# Fitting a nanobody to an acidic helical face of a TRCF domain protein

A helix studded with carboxylates poses an awkward problem: a binder has to pull water away from those charges, give them new partners, and still cover the hydrophobic side chains between them. The target here was a TRCF domain-containing protein from unclassified Lachnospiraceae, possibly just one domain of it, and the binder was a 115-residue nanobody. Every structure was predicted, and each verdict on binding was computed from those models rather than measured.

Target sequence: MRDLEIRGAGNLLGQAQSGHMEAVGYDLYCKMLNEAVLRLKGELKDEDEFDTTLDLDINAFIPSTYVYNEYQKLELYKRISSIESKDEMEDMTDELIDRFGEMPKAVYNLLYVAYLKSLAHHAYMTDVKQKGEKVSFEMKPDAAVDVEKIPVVLEEYKRELSFQAGKNPTFVLDLSKTKKVKQLEKIEHCVNLLNSLIIR

Starting nanobody: EVQLVESGGGLVQTGDSLRLSCAASGSAFSGNSMAWFRQAPGKQRELVARVNSEGGTKYADFAKVRFTISRDTAKQTVYLQMSSLRPEDTAVYYCAVFLGPQYYWGQGTQVTVSS

Predicted structure:
Amino acid sequence: MRDLEIRGAGNLLGQAQSGHMEAVGYDLYCKMLNEAVLRLKGELKDEDEFDTTLDLDINAFIPSTYVYNEYQKLELYKRISSIESKDEMEDMTDELIDRFGEMPKAVYNLLYVAYLKSLAHHAYMTDVKQKGEKVSFEMKPDAAVDVEKIPVVLEEYKRELSFQAGKNPTFVLDLSKTKKVKQLEKIEHCVNLLNSLIIR
Amino acid sequence: EVQLVESGGGLVQTGDSLRLSCAASGSAFSGNSMAWFRQAPGKQRELVARVNSEGGTKYADFAKVRFTISRDTAKQTVYLQMSSLRPEDTAVYYCAVFLGPQYYWGQGTQVTVSS
């Protein structure tokens, strides 16, 4: 969560900085608000009670040139933060096109990141962090990972996925040979495949 | 690489039925939601109907009684059956597929409903 803000802010510095900085600040605000709402509802007692942080090298925000009204933008961020399925992501996309026209890439990225966070959380990941062309998927220390299935998962990705055993089991995906436009899809597939390792 | 070819548009009279077809090329069809949008003069594109890869459908309010979306996986084709057409249905109808960070659009097919 917090790492998306840092990445977004860094990517915005070179152009419409004040607008992009405002949009990135709004992203942080909405994510913090959503987390606070979930905690206030008493959902902190479930076995899923932990935070998942995504830090991907991607611009994910609603530009002021796309949605000018700040109240509408806040409402949209709140709804986007609740996306948990591809159908919900597509529903939001259809609404945005109807209301505001063709969606900028940064808005699609925002929808996809919200969806990816929900998938990663379900897979007991505490951190999904990108550094350069590598993405690490860090699992909870107490996640019940089926160690015997790990070689099968790694074989599907051949040399592009590696595993680092330890207190926090960590998988590292190499995106160096993946086209930029395909990277989110590959991250999603990897999260789903890693989810299959969880003993439920 | 992605090609969406719409067909079946034309001029019809109020009350007529019309079936739009959209053939998808390549691997765009499999595993992806397919949709019909429409754009009337002076308006933004709006969803008419969507069908996901599992067959689940969603319709705009104006379409849910009169229009039916369906997909034929073997032919890699999505259909929009429109019945009881009205002049306000006059628009360019676009086939779309949701791939990665963007929709890919067909060229559109004109549907004109006269009184």
């Amino acid at each position: 969560m917090r790492d998306l803000e840092i990445r977004g802010a860094g990517n915005l510095l070179g152009q419409a900085q004040s607008g992009h900085m405002e949009a990135v600040g709004y992203d942080l605000y909405c994510k913090m608000l959503n987390e606070a709402v979930l905690r206030l509802k008493g959902e902190l007692k479930d076995e899923d009670e932990f935070d998942t942080t995504l830090d991907l090298d991607i611009n994910a925000f609603i530009p002021s040139t796309y949605v000018y009204n700040e109240y509408q933008k806040l409402e949209l961020y709140k709804r986007i933060s609740s996306i948990e399925s591809k159908d919900e992501m597509e529903d939001m996309t259809d609404e945005l096109i109807d209301r505001f026209g063709e969606m900028p890439k940064a808005v699609y990225n925002l929808l996809y990141v919200a969806y990816l966070k929900s998938l990663a959380h379900h897979a007991y990941m505490t951190d999904v962090k990108q550094k350069g062309e590598k993405v690490s998927f860090e699992m909870k220390p107490d996640a019940a990972v089926d160690v015997e299935k790990i070689p099968v998962v790694l074989e599907e990705y051949k040399r592009e996925l590696s595993f680092q055993a330890g207190k926090n089991p960590t998988f590292v995906l190499d995106l160096s040979k993946t086209k930029k436009v395909k990277q989110l899809e590959k991250i999603e597939h990897c999260v789903n495949l890693l989810n299959s390792l969880i003993i439920r | 690489e992605v090609q969406l070819v719409e067909s079946g548009g034309g001029l019809v009279q109020t009350g007529d039925s019309l079936r739009l077809s959209c053939a998808a090329s390549g691997s765009a069809f499999s595993g992806n939601s397919m949709a019909w949008f429409r754009q009337a003069p002076g308006k933004q594109r709006e969803l008419v109907a969507r069908v996901n890869s599992e067959g689940g459908t969603k319709y705009a309010d104006f379409a849910k009684v009169r229009f039916t979306i369906s997909r034929d996986t073997a032919k890699q084709t999505v259909y929009l059956q429109m019945s009881s057409l009205r002049p306000e249905d006059t628009a360019v109808y676009y086939c779309a597929v949701f791939l990665g960070p963007q929709y890919y659009w067909g060229q559109g097919t004109q549907v004109t409903v006269s009184s």

Numbering runs sequentially along each chain, with no antibody scheme.

In the starting model, the binder's CDR2 faced the acids. Arg50 formed salt bridges with target Glu90, Asp91 and Asp94, and Lys58 with Asp91, while Ser33 in CDR1 hydrogen-bonded to Glu90. In CDR3, Phe98 lay against target Met89, Glu90 and Thr93, Pro101 against Tyr108, and Tyr103 against Thr93, with a hydrogen bond to Asp94. Framework residues Phe37, Leu47 and Trp105 covered target Asp94 and Ile97.

A script chose the changes. Each step was built on the best design so far, the incumbent, and compared with it.

## The acidic helix and the loops around it

Step 1, R50H+K58R+G100K+P101S, ranked far worse. It removed the binder's Arg50 charge from the acid cluster, altered the neighboring Lys58 salt bridge, and replaced both free-standing Gly100 and the proline on target Tyr108. No reliable binding pose emerged. Losing Arg50 was a plausible cause, but the changes could not be separated.

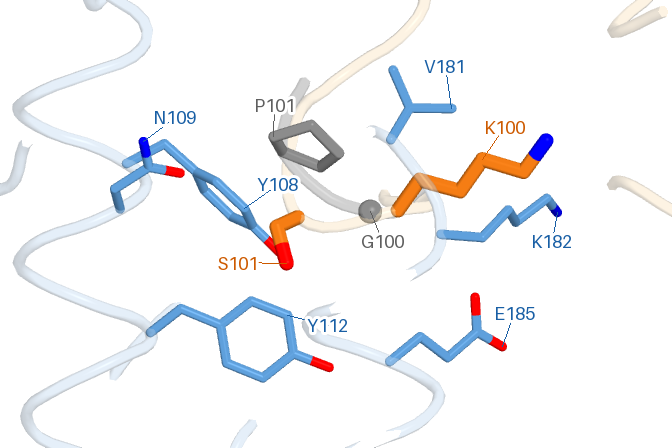
P101S and G100K overlaid on the earlier pose near target Tyr108, Tyr112 and Glu185, with old side chains gray, new ones orange and target residues blue. Only one of the repeated predictions is pictured each time, with dashes for its possible hydrogen bonds; only those that persist from model to model count as bonds in the text.

Step 2 combined S33Q+N52S+G100A+Y103F and was predicted to be strongly deleterious. The binder lost the Ser33 and Tyr103 hydroxyls that had bonded to target Glu90 and Asp94, whereas Asn52 in CDR2 had only grazed Asp87. The model could not place this variant with confidence, and no single change could be blamed.

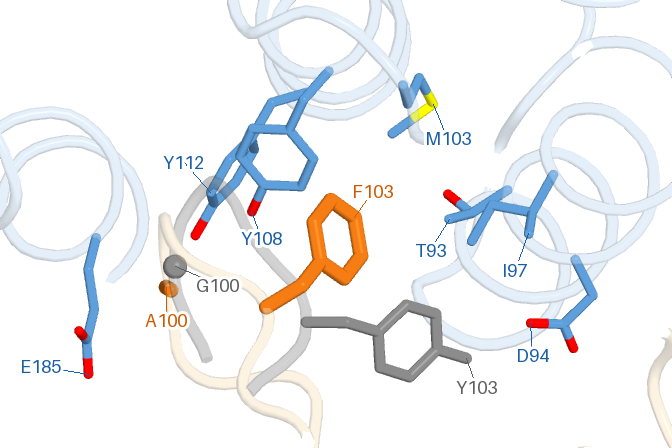
Y103F and G100A superimposed on the earlier pose, with target Thr93, Asp94, Ile97 and Tyr108.

In step 3, S33H+K58P+G100L+Y103H was predicted to impair binding severely. Histidines replaced the same hydroxyl-bearing residues, and proline removed the binder's Lys58 charge from target Asp91 while constraining the backbone. Again the pose was uncertain, leaving several possible culprits.

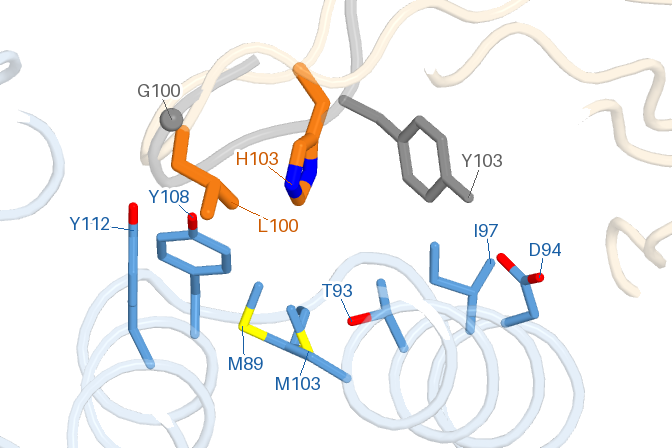
Y103H and G100L laid onto the earlier pose beside target Met89, Thr93, Asp94 and Tyr108.

Step 4 tried Y103D alone, which ranked much worse. The binder's tyrosine had covered target Thr93 and bonded to Asp94. Aspartate brought negative charge toward an already acidic surface, so repulsion was a reasonable inference, although there was no dependable pose to confirm it.

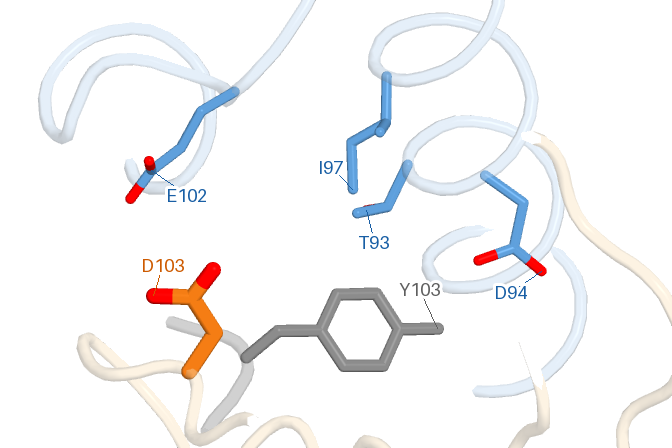
Y103D overlaid on the earlier pose near target Thr93, Asp94, Ile97 and Glu102.

S33R, in step 5, was predicted to be damaging. Arginine might seem a natural partner for target Glu90, but the short serine already reached it, and the variant had no well-defined docking. A long side chain may have been hard to accommodate there.

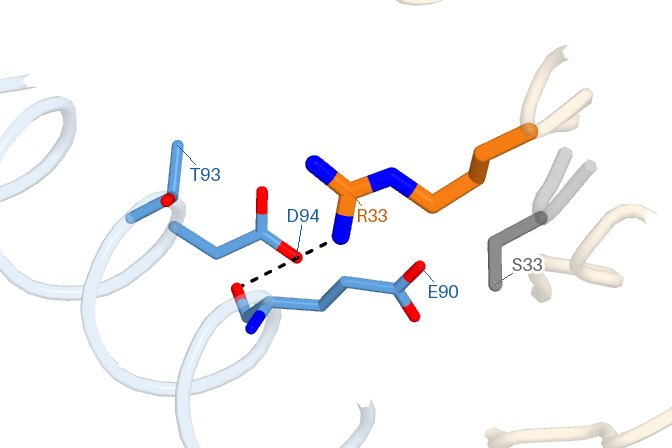
S33R with target Glu90, Thr93 and Asp94.

Step 6 made Q102L in CDR3 and ranked worse. The binder's glutamine had only brushed target Tyr108, yet with leucine the pose became uncertain. So faint a contact did not explain the result.

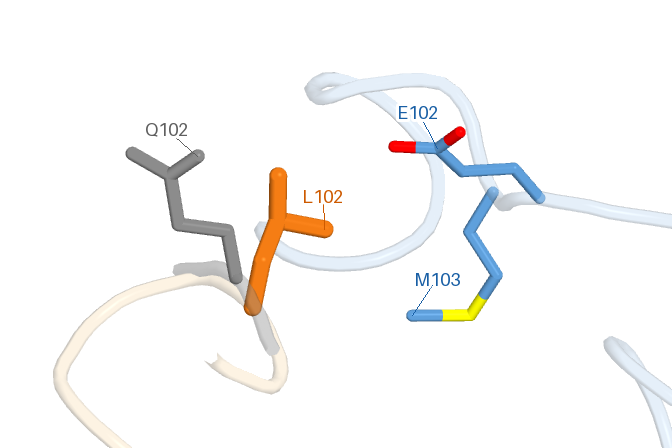
Q102L near target Glu102 and Met103.

For step 7, Y103N was predicted to improve binding, and it became the incumbent. The binder's asparagine gave up the tyrosine's contacts with target Thr93 and Asp94 and settled against Tyr108. Elsewhere in the binder, Lys58 gained a salt bridge to target Asp94 and Trp105 a hydrogen bond to target Glu102, while Phe98 left Thr93. A small neutral amide apparently let the interface reseat. Since aspartate is nearly the same size, its charge looked the likelier problem in step 4.

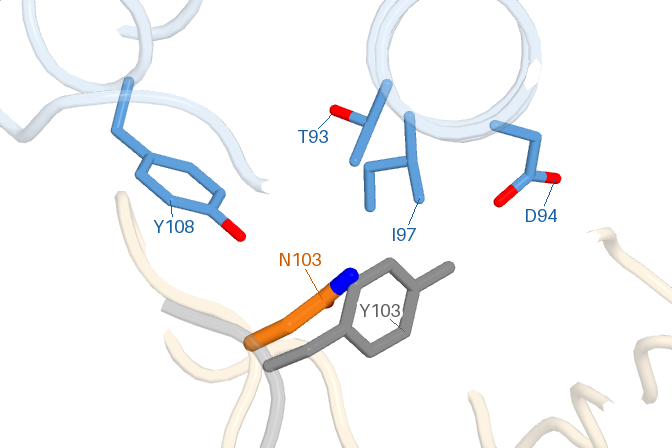
Y103N with target Thr93, Asp94, Ile97 and Tyr108.

Step 8, N52R+K58Y+P101L+N103E, was predicted to be highly damaging. It removed the binder's Lys58 bridges to target Asp91 and Asp94, added arginine near Asp87, replaced the proline now resting on Tyr112, and put an acid at binder position 103 again. That last change echoed Y103D, but with no trustworthy pose and several changes at once, its share was unknown.

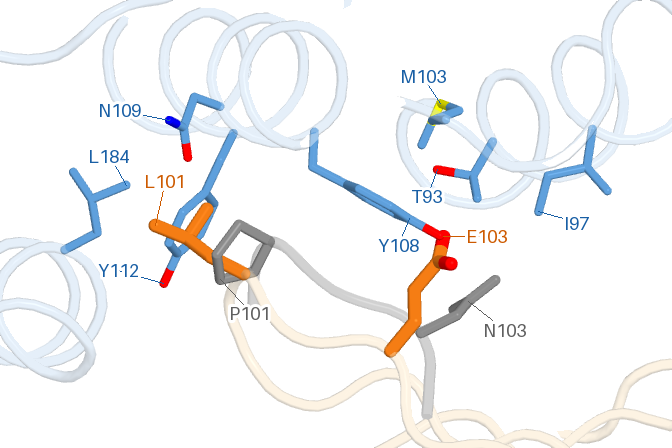
P101L and N103E superimposed on the earlier pose, with target Ile97, Tyr108, Tyr112 and Leu184.

## The rim of the interface and CDR3

Step 9 introduced E54G in CDR2, which ranked worse. Neither the binder's glutamate nor the glycine made a lasting target contact, so the contacts offered no explanation. Extra loop flexibility was one possibility.

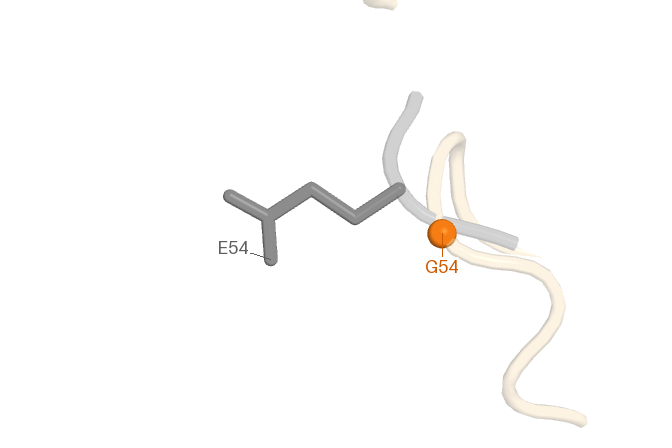
E54G, with no target residue close enough to be drawn.

L99I followed in step 10 and was predicted to be beneficial, so it joined Y103N in the incumbent. The binder's leucine had no stable target contact, and isoleucine merely skimmed target Glu185. That hardly accounted for the gain; perhaps the β-branched side chain favored a useful CDR3 shape.

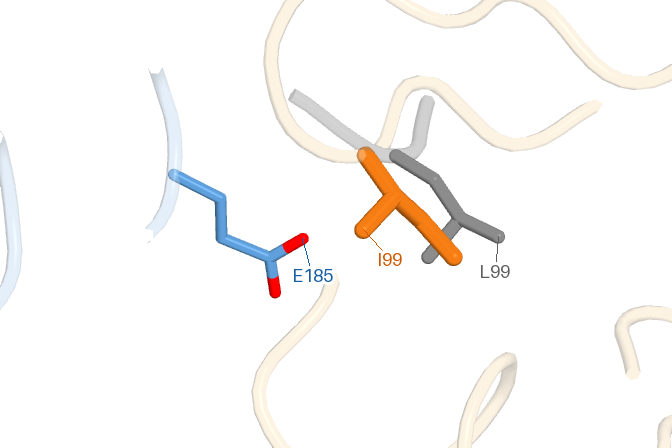
L99I beside target Glu185.

Step 11 brought K58H+F98W+I99M+N103Y and ranked far below the incumbent. In that incumbent, binder Phe98 rested on target Thr93 and Tyr108, and Asn103 hydrogen-bonded to Tyr108. The variant enlarged both, dropped the branched residue at 99 and removed the lysine that paired with target Asp91 and Asp94. No convincing pose remained; crowding or lost charge could each have contributed.

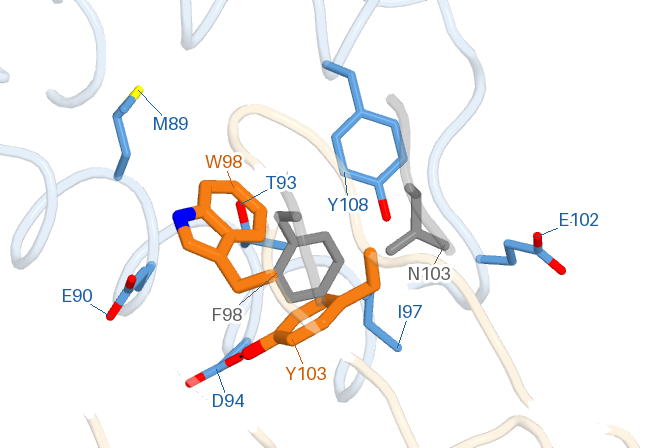
N103Y and F98W among target Glu90, Thr93, Asp94, Ile97 and Tyr108.

With I99N, step 12 was predicted to impair binding greatly. The asparagine skimmed target Glu185 just as isoleucine had, and binder Arg50 even gained salt bridges to Glu90 and Asp91 and a hydrogen bond to the Glu90 backbone. The contacts thus failed to explain the drop. Alongside step 10, it suggested that a branched hydrophobic residue here supported the loop itself.

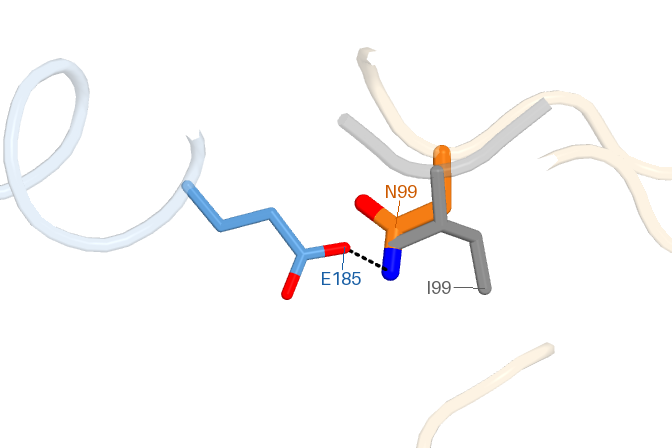
I99N beside target Glu185.

Step 13, P101Y, was predicted to be deleterious. The binder's proline had nestled against target Asn109, Tyr112 and Leu184, and tyrosine kept only Tyr112. Binder Ser33 also lost its hydrogen bond to target Glu90, and Arg50 its packing on that residue. The large ring may have fitted poorly and shifted the nanobody.

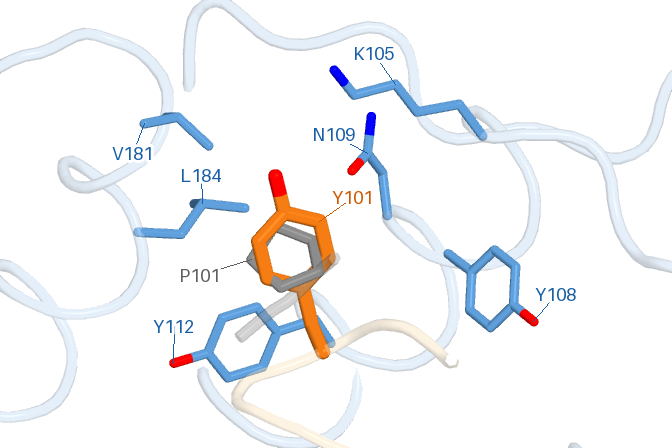
P101Y with target Tyr108, Asn109, Tyr112 and Leu184.

In step 14, G100P ranked worse. The binder's glycine had scarcely reached target Tyr112, whereas proline pressed against both Met89 and Tyr112. Binder Gln44 also gained a hydrogen bond to the backbone of target Gly101, and Phe98 met Glu90. The added contacts did not explain the loss, but proline's restricted backbone may have strained the loop.

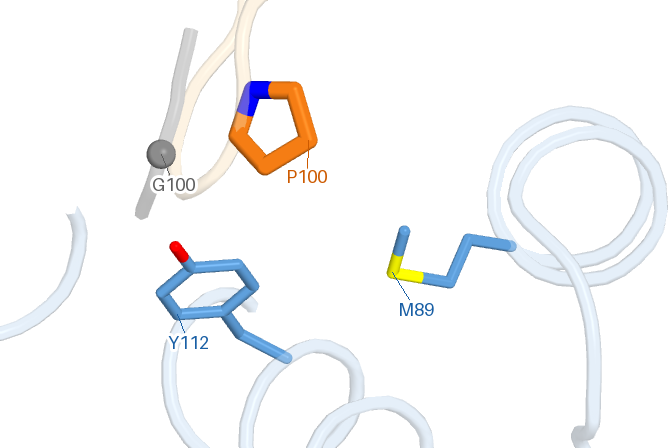
G100P with target Met89 and Tyr112.

## Around target Glu90 and the neighboring helices

Step 15 made R50N, predicted to be severely damaging. In the incumbent, the binder's arginine lay along target Glu90 and formed a salt bridge with Asp94. Asparagine had neither the reach nor the charge, and the pose could no longer be defined. This single change supported the idea that Arg50 anchored the acid cluster.

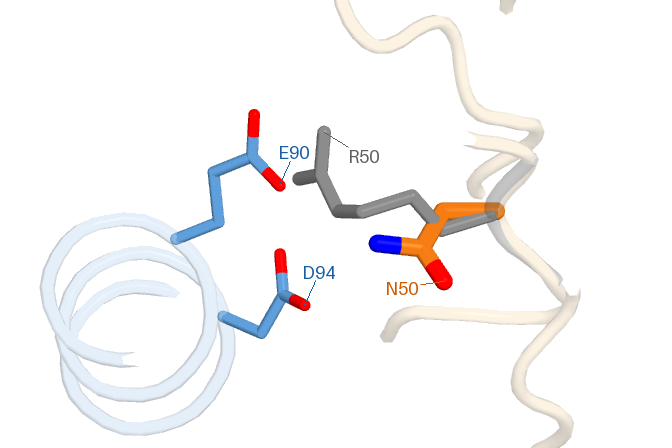
R50N overlaid on the earlier pose near target Glu90 and Asp94.

S33H, on its own in step 16, ranked far worse. Histidine traded the binder serine's hydrogen bond to target Glu90 for one to Asp94, and leaned on Glu90 and Thr93. Binder Ser53 picked up a hydrogen bond to Glu90, and Arg50 gained a bridge to Asp91 and moved its packing from Glu90 to Asp94. However, binder Leu47 and Lys58 both lost their hold on Asp94. As with S33R, a bulkier residue seemed to disrupt a fit that suited serine.

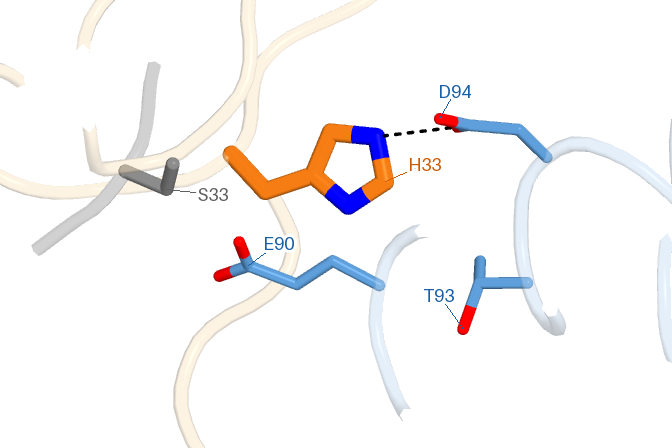
S33H with target Glu90, Thr93 and Asp94.

Step 17, G31A+S33A+R50Q+Q102N, was predicted to be very deleterious. It stripped away the binder's Ser33 hydroxyl and Arg50 charge, both directed at the acidic helix. Gly31 in CDR1 had only fleetingly met target Lys86, and Gln102 target Lys105 and Val181. The docking was unresolved. Step 15 made Arg50 a natural suspect, though it was not isolated here.

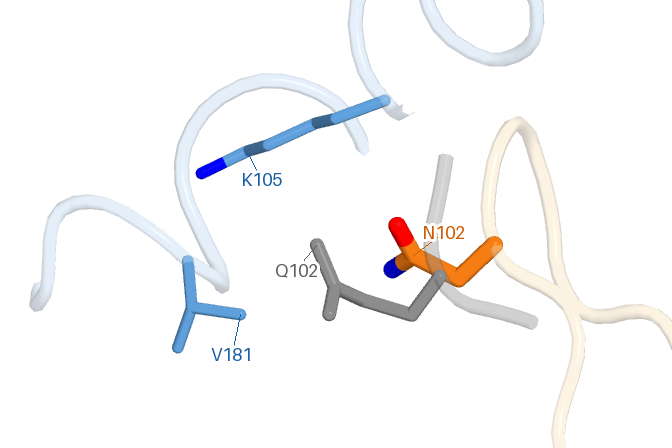
Q102N laid onto the earlier pose near target Lys105 and Val181.

Step 18 combined G31S+F98Y+G100K+P101I and was predicted to be advantageous, so all its changes were kept. Where glycine had just brushed target Lys86, binder Ser31 made a backbone hydrogen bond. Binder Tyr98 left the phenylalanine's contacts with Thr93 and Tyr108 to lie on Glu90 and Asp94, hydrogen-bonding to the latter. Binder Lys100 stretched along target Lys86, Met89, Tyr112 and Tyr115 to a salt bridge with Glu188, despite the like charge of Lys86. Binder Ile101 gave up the proline's contacts with Asn109 and Leu184, kept Tyr112 and added a backbone hydrogen bond to target Lys105.

Elsewhere in the binder, Arg50 regained its bridges to target Glu90 and Asp91, and Gln44 met target Asp98. Lys58 lost its bridge to Asp94, Asn103 its earlier hydrogen bond to Tyr108, and Trp105 its packing on target Glu102. No one change could take the credit. G100K had also appeared in step 1, a reminder that a combination's ranking says little about each member.

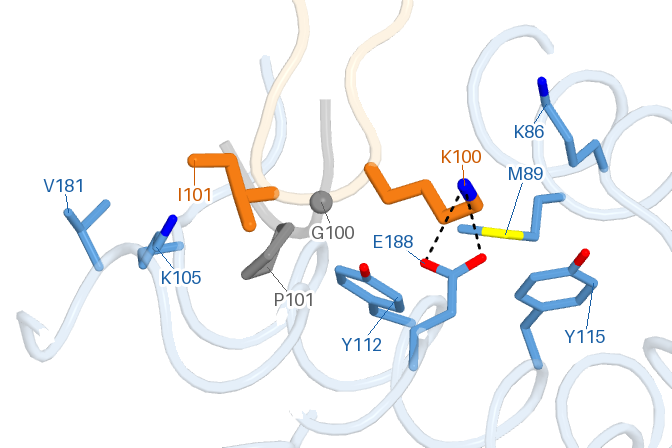
G100K and P101I with target Lys86, Met89, Lys105, Tyr112, Tyr115 and Glu188.

## The whole interface

The best design came from step 18 and carried G31S+F98Y+L99I+G100K+P101I+Y103N. It ranked far better than the start, with a confidently predicted interface.

Final nanobody: EVQLVESGGGLVQTGDSLRLSCAASGSAFSSNSMAWFRQAPGKQRELVARVNSEGGTKYADFAKVRFTISRDTAKQTVYLQMSSLRPEDTAVYYCAVYIKIQNYWGQGTQVTVSS

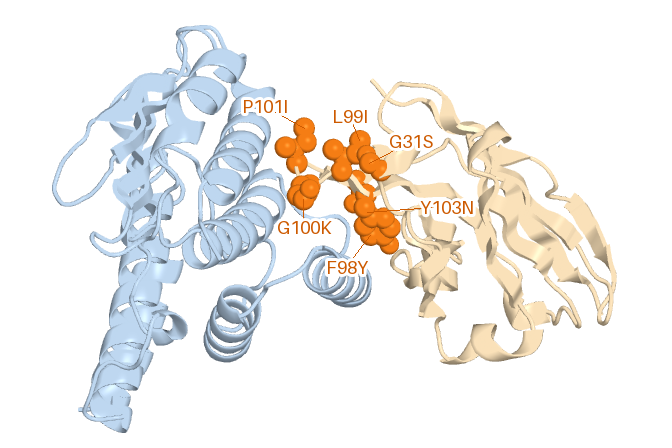
The final complex, with the target pale blue, the binder pale orange and side chains that differ from the start as orange spheres.

The predictions favored a binder that met target Glu90, Asp91 and Asp94 with long cations and hydroxyls: Arg50 above all, with Lys58 and a small Ser33 beside it. Binder Leu47 and Trp105 covered target Asp94 and Ile97. In CDR3, single changes supported a branched hydrophobic residue at 99 and a small neutral amide at 103, next to target Tyr108. Binder Tyr98 on Asp94, Lys100 reaching past Tyr112 to Glu188, Ile101 on Tyr112 and Ser31 by Lys86 were favored only as a set.

On the binder, the models argued against a short neutral residue at 50, bulk at 33, an acid at 103, asparagine at 99, proline at 100 and tyrosine at 101. They also preferred keeping Glu54 and Gln102, for reasons the contacts did not reveal. Extra contacts alone were a poor guide to predicted binding, since several variants gained them and still ranked worse.